Residue replacements in a nanobody against N-acetyltransferase GCN5

The target is N-acetyltransferase GCN5 from Paenibacillaceae.

Target sequence: MNKGIIIQSPKLDLRTTEERDLTFVMEIENDPDNRPFIGQWTAEQHRAALTEEDVLHAIISDKQGEPAGYMIVTGLADANKSVCIKRITLKQKGRGYGTEAMRLIVQWILKHTEAHRIWLDVKVGNHRARRVYEAVGFVHEGILRDCFFNGEQFESLSVMSILRPEYKG

Starting nanobody, numbered sequentially along the chain: EVQLVESGGGLVQAGGSLGLSCSASGLIFSLYDFGWYRQAPGKQREFVARISFNGITSYADTVKGRFTISRDNAKNTVYLQMNSLKPEDTAVYYCSSDYNSYGNYWGQGTLVTVSS

A model of the two together, with the target as the first chain:
């Protein structure tokens, strides 16, 4: 992937993740406010993703260049034209950055790939994220019931998607 | 409980081949991405190969063209076929699993020794 800014808005830049960003990625991934809602990768797993053609690993930054979060997109090489937004994680919540970053990445995927479908899953209890995805235009497809065990209880994931013809910009 | 169990490690001559297997239980196999990592003595663990839930593969540059990752959803098993082995491939090989980064599980590892 190109190492620079891939898309931007008046509030945010999305740029490809570099090796020097991994300390920030690990820090916010393991933050107590984020850990319950996302999985954890080792630094080696994040590093591997930086060079995979199927994967976009991106930093969400403000206009001063300060990192505000990161995103992972997979399935760029999927023969079914079905691209997954695997993760979005922010340093600070409640600033509208999640919605803005999601709009930017949907726009980037549709502009730069042949994707027909953009999809994600989200823990059914993650109401903040689900509201963000709904506001962006993602449509609920269904629930993967009790699809993983978190060490204490089984959890379900809501599957959501947006199709290319549905996107209004 | 989730378990990943590697097998197939052993001693092999340089230029030879070896096949590794990773048997997974306690998870919905078809939903997970799987990977192989390796760690040589005194080194950091490094990426070897990954296969996504829908079959997309990627490889470290050092093994590209020599190693092949594959999966068999019916057997809940991930494979690593290692050809043209070099002494530098000597390491403990670990299987990993990932479901959209939620369920990041690791096996105990299997030792591969490549003698010159």
């Amino acid at each position: 992937m190109n190492k620079g800014i891939i898309i931007q808005s008046p509030k945010l830049d999305l740029r490809t993740t570099e090796e020097r960003d991994l300390t920030f990625v690990m820090e916010i991934e393991n933050d107590p406010d984020n850990r319950p809602f996302i999985g954890q990768w080792t630094a080696e797993q994040h590093r591997a993703a930086l060079t995979e053609e199927d994967v976009l690993h991106a930093i969400i930054s403000d206009k001063q260049g300060e990192p505000a979060g990161y995103m992972i997109v997979t399935g760029l090489a999927d023969a079914n034209k079905s691209v997954c937004i695997k993760r979005i994680t922010l340093k600070q919540k409640g600033r509208g950055y999640g919605t803005e970053a999601m709009r930017l990445i949907v726009q980037w995927i549709l502009k730069h790939t042949e994707a027909h479908r953009i999809w994600l899953d989200v823990k059914v209890g993650n109401h903040r994220a689900r509201r963000v995805y709904e506001a962006v235009g993602f449509v609920h497809e269904g629930i993967l019931r009790d699809c993983f065990f978190n060490g204490e209880q089984f959890e379900s994931l809501s599957v959501m998607s947006i199709l290319r013809p549905e996107y209004k910009g | 409980e989730v378990q990943l169990v590697e097998s197939g490690g052993g001693l092999v001559q340089a230029g030879g081949s070896l096949g590794l297997s990773c048997s997974a239980s306690g998870l919905i196999f078809s939903l997970y991405d799987f990977g192989w990592y390796r760690q040589a003595p005194g080194k950091q663990r490094e990426f070897v190969a990954r296969i996504s839930f829908n079959g997309i593969t990627s490889y470290a540059d050092t093994v590209k063209g020599r190693f092949t990752i594959s999966r068999d959803n019916a057997k809940n098993t991930v494979y690593l076929q290692m050809n043209s082995l070099k002494p530098e491939d000597t390491a403990v090989y670990y299987c990993s699993s990932d479901y959209n980064s939620y369920g990041n599980y690791w096996g105990q590892g299997t030792l591969v020794t490549v003698s010159s």

All structures and effects on binding here are computed estimates, and none has been tested by experiment.

The binder's Ile56, in CDR2, rests against the target's Asp54, Ala77 and Asp78. What's the verdict on Ile56Lys?

Result: Unfavourable, with weaker predicted binding, so the starting design remains the template, the best design so far. The mutant has no reliable modelled position on the target. Lysine might seem suited to two aspartates, but this spot may prefer a branched, nonpolar side chain.

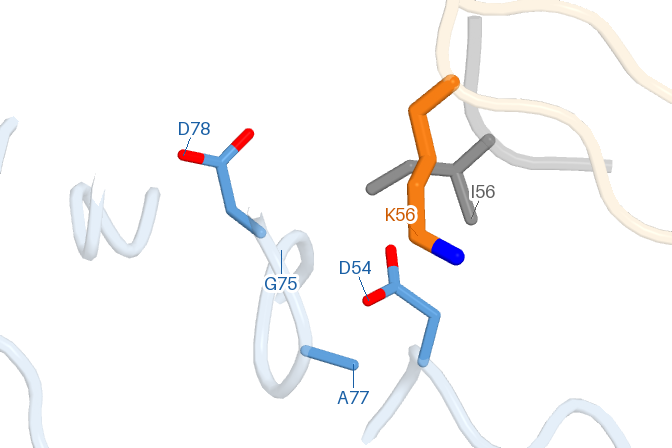
Ile56Lys, with the old side chain in gray, the new one in orange, and target residues Asp54, Gly75, Ala77 and Asp78 in blue. Dashes in these pictures mark polar contacts in a single prediction; only those that persist from model to model count as bonds in the text.

The binder's Asp33 in CDR1 and Asp98 in CDR3 both form salt bridges with target Lys86, and Asp98 also touches and hydrogen-bonds to target Trp41. Do Asp33Tyr and Asp98Met together weaken or strengthen the grip?

Result: They weaken the predicted grip greatly, and the template stands. No dependable complex emerges. Depriving Lys86 of both acidic partners is a likely cause, though neither replacement is tested alone.

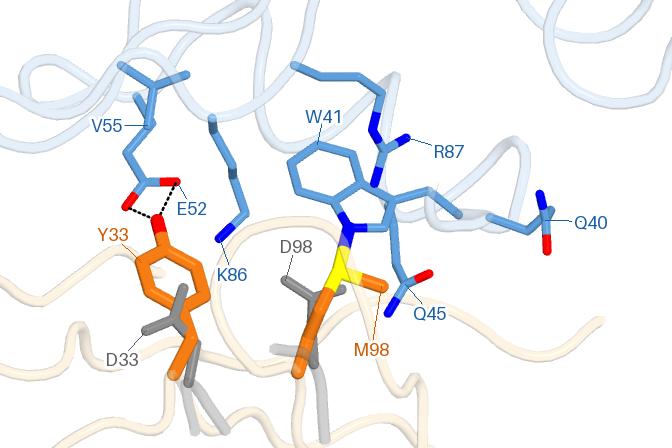
Asp33Tyr and Asp98Met, with target residues including Trp41, Lys86 and Arg87.

In CDR3, Ser101 makes backbone hydrogen bonds with target Gly39 and Gln40, lies against Gly39, and hydrogen-bonds to target Arg87. Does Ser101Ala give a better binder, a worse one, or an equivalent?

Result: A better binder, by prediction, and this mutant becomes the template. Alanine nestles against Gly39 and Trp41 of the target and keeps the backbone bond to Gln40, while binder Arg45 gains contact with target Glu44. A small side chain that fits closely seems to matter more here than a hydroxyl.

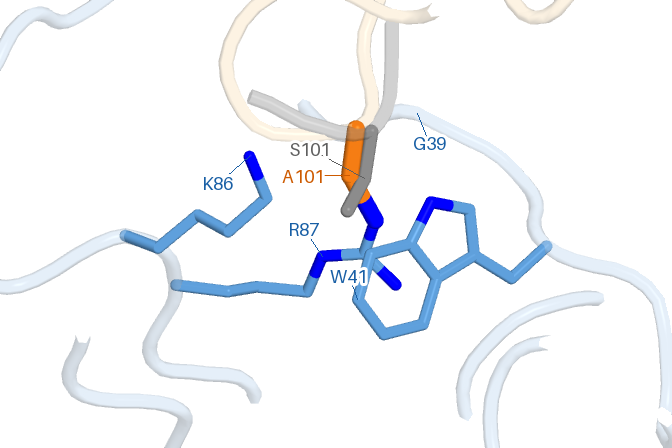
Ser101Ala, with target residues Gly39, Trp41, Lys86 and Arg87.

Arg50 in CDR2 forms a salt bridge with target Glu52, and Asn104 in CDR3 hydrogen-bonds to the target's Gln45 and Gln40 backbone. If only improvements are worth keeping, does Arg50Lys with Asn104Lys qualify?

Result: It doesn't; predicted binding drops sharply. The mutant cannot be placed with confidence. Lysine keeps arginine's charge but reproduces neither its flat guanidinium group nor asparagine's amide, so either replacement could spoil the bonding geometry.

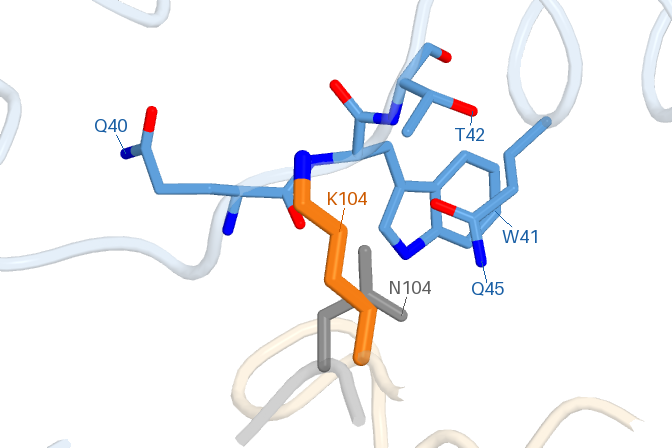
Asn104Lys, with target residues Gln40, Trp41, Thr42 and Gln45.

Tyr102 in CDR3 sits among the target's Ile38, Lys123, Phe148 and Leu157. How should we judge Tyr102Gln?

Result: Unfavourably, as computed binding weakens. Of those partners glutamine keeps only Phe148, and binder Ala101 loses its packing against target Gly39 and its backbone bond to Gln40. This largely nonpolar pocket probably suits a ring better than a flexible polar chain.

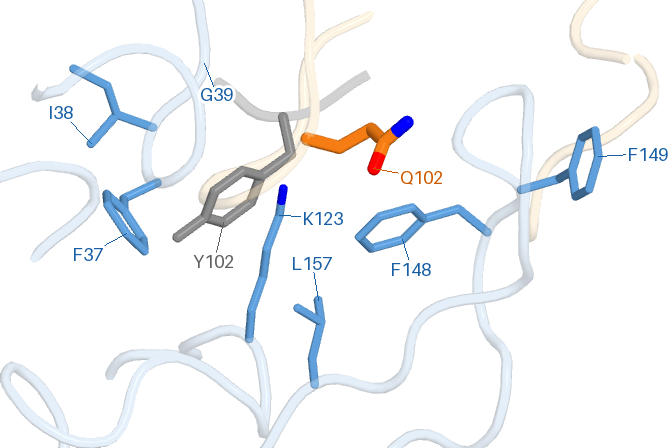
Tyr102Gln, with target residues including Ile38, Lys123, Phe148 and Leu157.

Ser58 in CDR2 touches target Glu52 and hydrogen-bonds to it. Would Ser58Ala loosen or tighten the binder's hold?

Result: Neither; the modelled hold is essentially unchanged, and the template keeps serine. Alanine still touches Glu52, which suggests that the hydrogen bond is dispensable. Elsewhere, binder Tyr102 gains contacts with target Phe37 and the Lys123 backbone, while binder Ala101 loses its Gly39 packing and Gln40 bond.

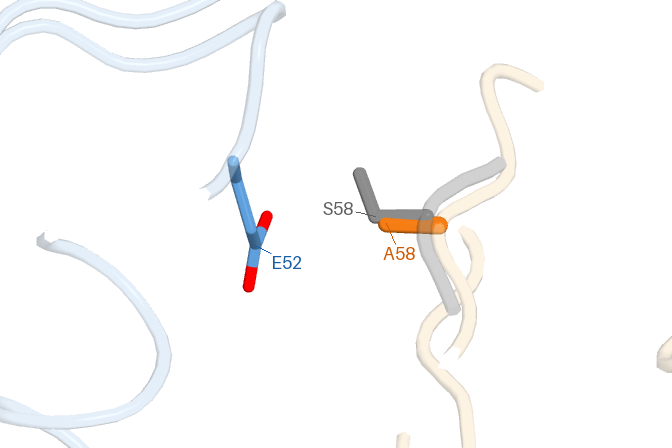
Ser58Ala, with target residue Glu52.

Now pair Ser58Lys, at that same contact with target Glu52, with Ser96His in CDR3, where serine only grazes target Gln45. Is this binder better, worse, or equivalent?

Result: Far worse in the prediction. With no trustworthy bound arrangement, contacts cannot explain why. Both replacements add bulk, so crowding at either site is possible, however attractive a lysine beside a glutamate may look.

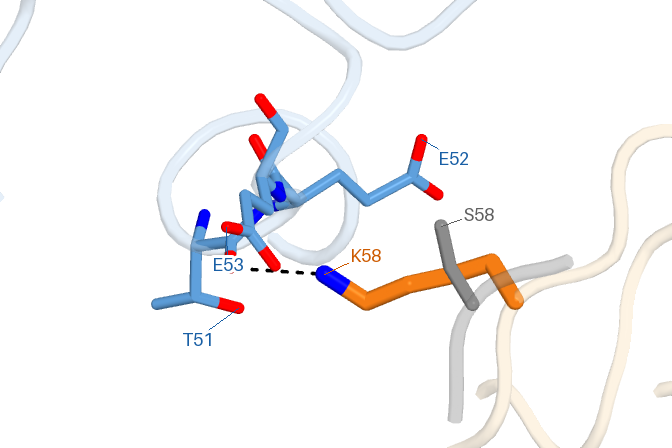
Ser58Lys, with target residues Thr51, Glu52 and Glu53.

Tyr99 in CDR3 hydrogen-bonds to target Asp121 and leans on both Asp121 and Leu157. On a budget that covers only stronger binders, does Tyr99Leu qualify?

Result: It qualifies; predicted binding goes up, and Leu99 joins Ala101 in the template. Leucine gives up Asp121 and contacts the target's Cys147, Phe148 and Leu157, a hydrophobic patch that it plausibly fits better. Neighbouring contacts shift too: binder Ala101 meets target Lys86 and binder Tyr102 meets Asp121, while some contacts with target Gly39, Gln40 and Trp41 disappear.

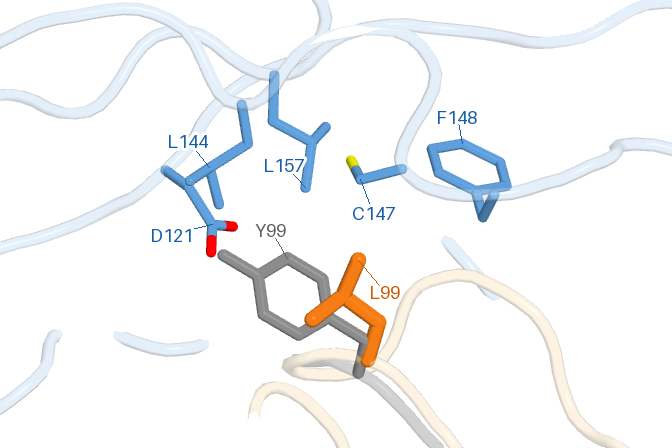
Tyr99Leu, with target residues Asp121, Leu144, Cys147, Phe148 and Leu157.

With the binder's Leu99 now against target Cys147, Phe148 and Leu157, what's the verdict on Leu99Phe?

Result: Unfavourable, with weaker binding expected. Phenylalanine reaches the same residues, and binder Ala101 regains its bond to target Gln40. However, binder Tyr32 loses a hydrogen bond to the Cys147 backbone, and binder Tyr102 no longer presses on target Asp121. An aromatic ring at position 99 may be too bulky for its neighbours to settle well.

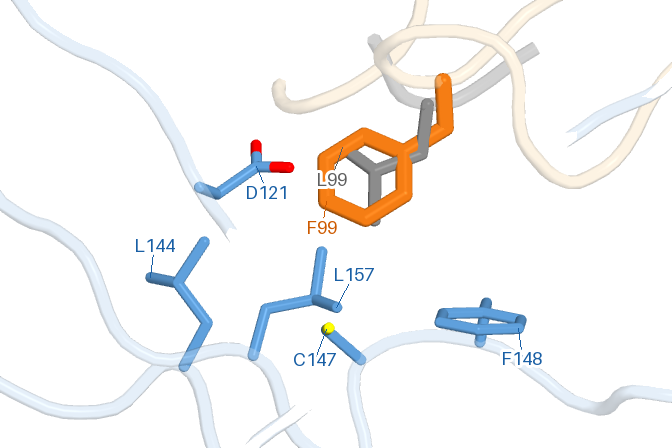
Leu99Phe, with target residues Asp121, Leu144, Cys147, Phe148 and Leu157.

Binder Ser58 bonds to target Glu52, while binder Ala101 touches target Lys86 and shares a backbone hydrogen bond with Gly39. Do Ser58Tyr and Ala101Tyr together weaken or strengthen the grip?

Result: They weaken it severely, as modelled, and no convincing binding position is found. A large ring at position 101, so near the target's backbone, could push CDR3 out of place, but Ser58Tyr may share the blame.

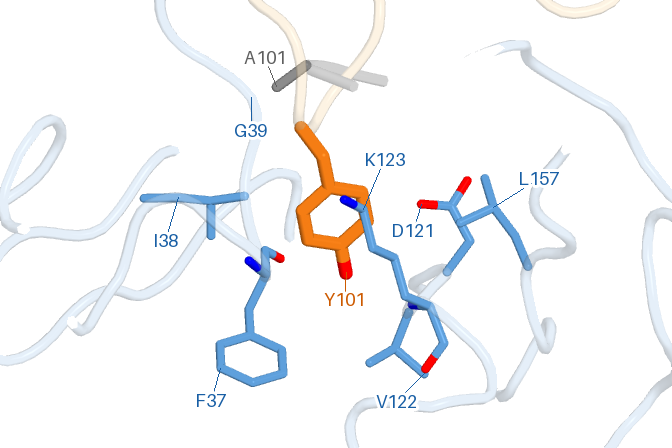
Ala101Tyr laid onto the template's pose, with target residues including Phe37, Ile38, Gly39 and Asp121.

Tyr105, at the end of CDR3, hydrogen-bonds to the backbone of target Phe149. How would you rate Tyr105Arg: better, worse, or equivalent?

Result: A much worse predicted binder. Its placement on the target is uncertain, so any reason is tentative, but a flexible, charged chain may be a poor substitute for a rigid ring carrying a hydroxyl.

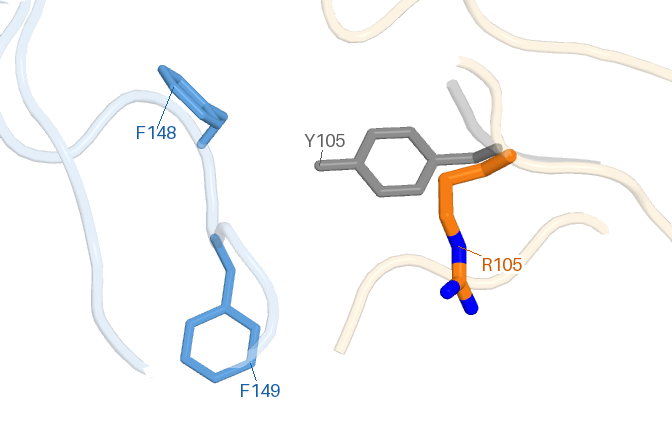
Tyr105Arg laid onto the template's pose, with target residues Phe148 and Phe149.

Tyr105Phe removes only the hydroxyl from the binder residue that bonds to target Phe149. If a mutant must improve binding to earn its place, does this one?

Result: It doesn't; computed binding goes down, and tyrosine stays. Phenylalanine merely brushes Phe149. The binder gains packing against target Leu144 and Trp41 but loses some against Lys86 and Asp121. Taken with the arginine mutant, this suggests that both ring and hydroxyl contribute.

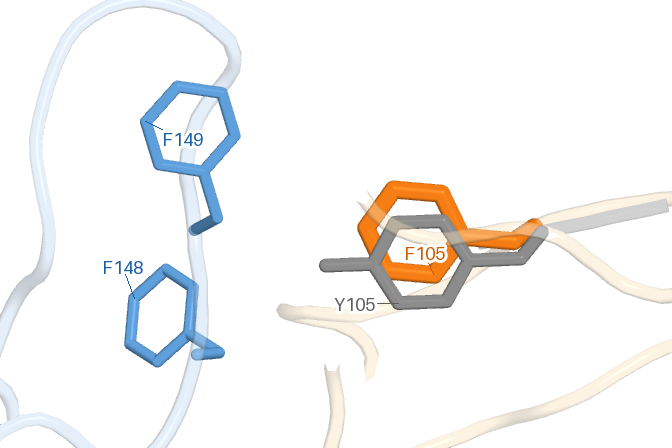
Tyr105Phe, with target residues Phe148 and Phe149.

Return to the salt bridge between binder Arg50 and target Glu52. What should we make of Arg50Met?

Result: Strongly unfavourable, with far weaker predicted binding. No well-defined complex is obtained. Methionine is long but uncharged, so the missing salt bridge is the likely cause, and this time position 50 is the only one changed.

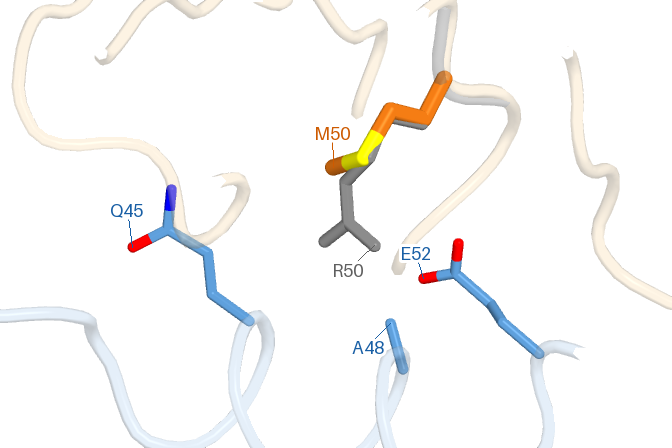
Arg50Met laid onto the template's pose, with target residues Gln45, Ala48 and Glu52.

Binder Tyr102 now contacts target Ile38, Asp121, Lys123, Phe148 and Leu157 and bonds to the Asp121 backbone, while its neighbour Gly103 hardly reaches target Gly39. Do Tyr102His and Gly103Ala loosen or tighten the hold?

Result: They tighten the predicted hold, and both enter the template. Histidine keeps the backbone bond, adds a hydrogen bond to the Asp121 side chain, and trades Ile38 for target Val122. Ala103 only skims Gly39 and Phe148. Elsewhere the binder gains contacts with target Trp41, Thr42 and Lys86 and loses some with Cys147. A smaller, polar ring may suit the pocket, and alanine may stiffen the loop, but their contributions cannot be separated.

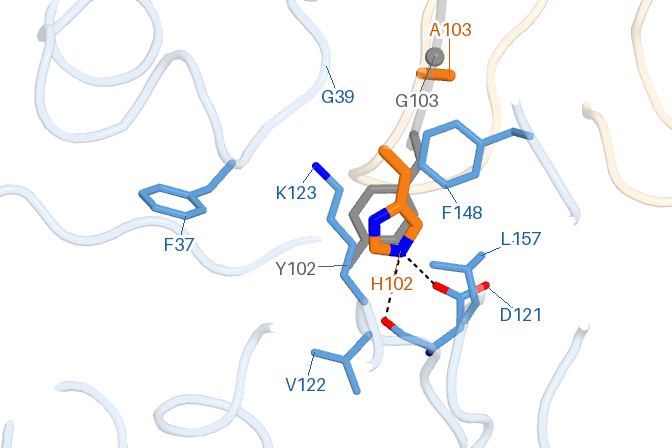
Tyr102His and Gly103Ala, with target residues including Gly39, Asp121, Val122, Lys123 and Phe148.

In this template, binder Leu99 rests on target Phe148 and Leu157. Does Leu99Val make a better, worse, or equivalent binder?

Result: A far worse binder, by prediction. Valine retains only Phe148, and binder His102 loses contact with target Val122. Valine seems too short to span the patch, whereas phenylalanine and tyrosine may be too large.

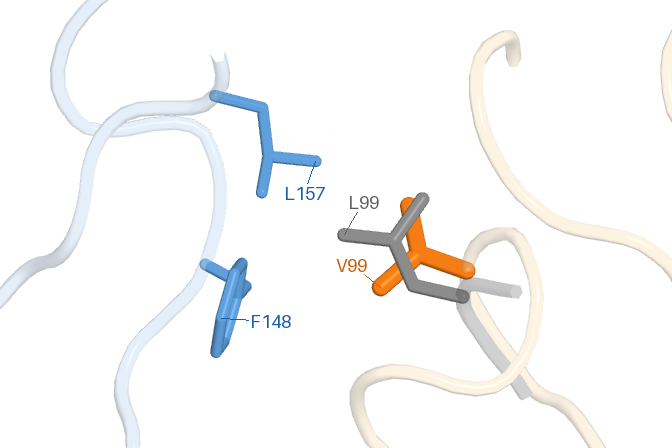
Leu99Val, with target residues Phe148 and Leu157.

In CDR2, Thr57 has no lasting contact with the target, and Ser58 bonds to target Glu52. Does Thr57Ile with Ser58Ala qualify as an improvement worth paying for?

Result: It doesn't; predicted binding is about flat, and neither replacement is kept. Isoleucine likewise finds no steady partner, and alanine touches Glu52 without bonding to it. Again the serine hydroxyl appears to add little.

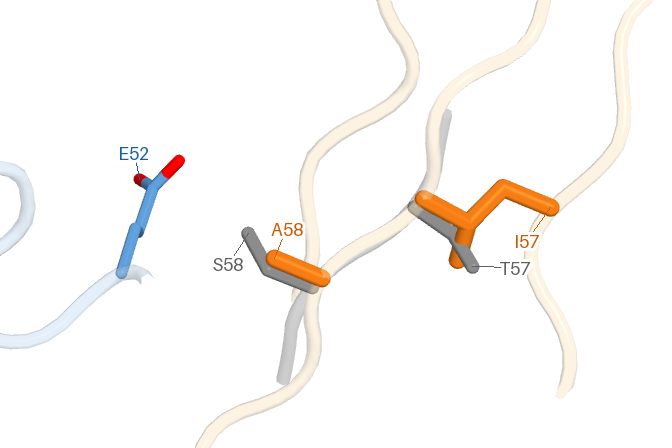
Thr57Ile and Ser58Ala, with target residue Glu52.

Asn100 in CDR3 touches and hydrogen-bonds to target Lys86 and Asp121, and its backbone bonds to target Arg87. What's the verdict on Asn100Leu?

Result: Very unfavourable, with much weaker binding expected. Leucine lies against target Trp119 and Asp121 without those bonds, and binder His102 loses its bond to the Asp121 backbone and its packing against Asp121 and Val122. An amide can accept a hydrogen bond from lysine and donate one to aspartate, which probably explains why a nonpolar group of similar size cannot stand in.

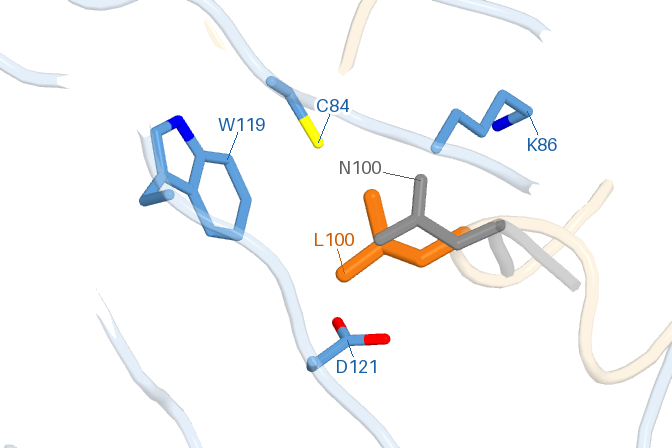
Asn100Leu, with target residues Cys84, Lys86, Trp119 and Asp121.

The best design overall carries Tyr99Leu, Ser101Ala, Tyr102His and Gly103Ala. It is predicted to bind far better than the starting nanobody, and its interface is modelled with confidence.

Final sequence: EVQLVESGGGLVQAGGSLGLSCSASGLIFSLYDFGWYRQAPGKQREFVARISFNGITSYADTVKGRFTISRDNAKNTVYLQMNSLKPEDTAVYYCSSDLNAHANYWGQGTLVTVSS

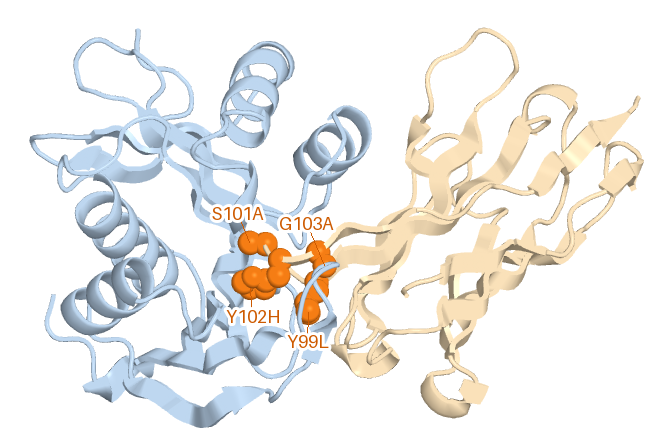
The whole final complex, with the target in pale blue, the binder in pale orange, and side chains that differ from the start as orange spheres.

So what does this target want from a binder? The predictions favour a closely fitted CDR3: leucine at 99 against target Phe148 and Leu157, asparagine at 100 between target Lys86 and Asp121, and a small alanine at 101 beside the target's backbone. At 102 they favour a ring that can hydrogen-bond, with histidine doing best in the company of Ala103. Tyrosine is preferred at 105, although its bond to target Phe149 is not among the final design's contacts.

They also favour keeping the charge pairs, binder Arg50 with target Glu52 and, on the evidence of a joint replacement, binder Asp33 and Asp98 with target Lys86. Binder Ile56 is worth retaining, as is probably Asn104, while positions 57 and 58 tolerate isoleucine and alanine respectively without gain. The predictions argue against stripping the partners from the target's charged residues, making position 99 shorter or aromatic, trading the ring at 102 for glutamine, and adding lysine merely because an acidic residue lies nearby.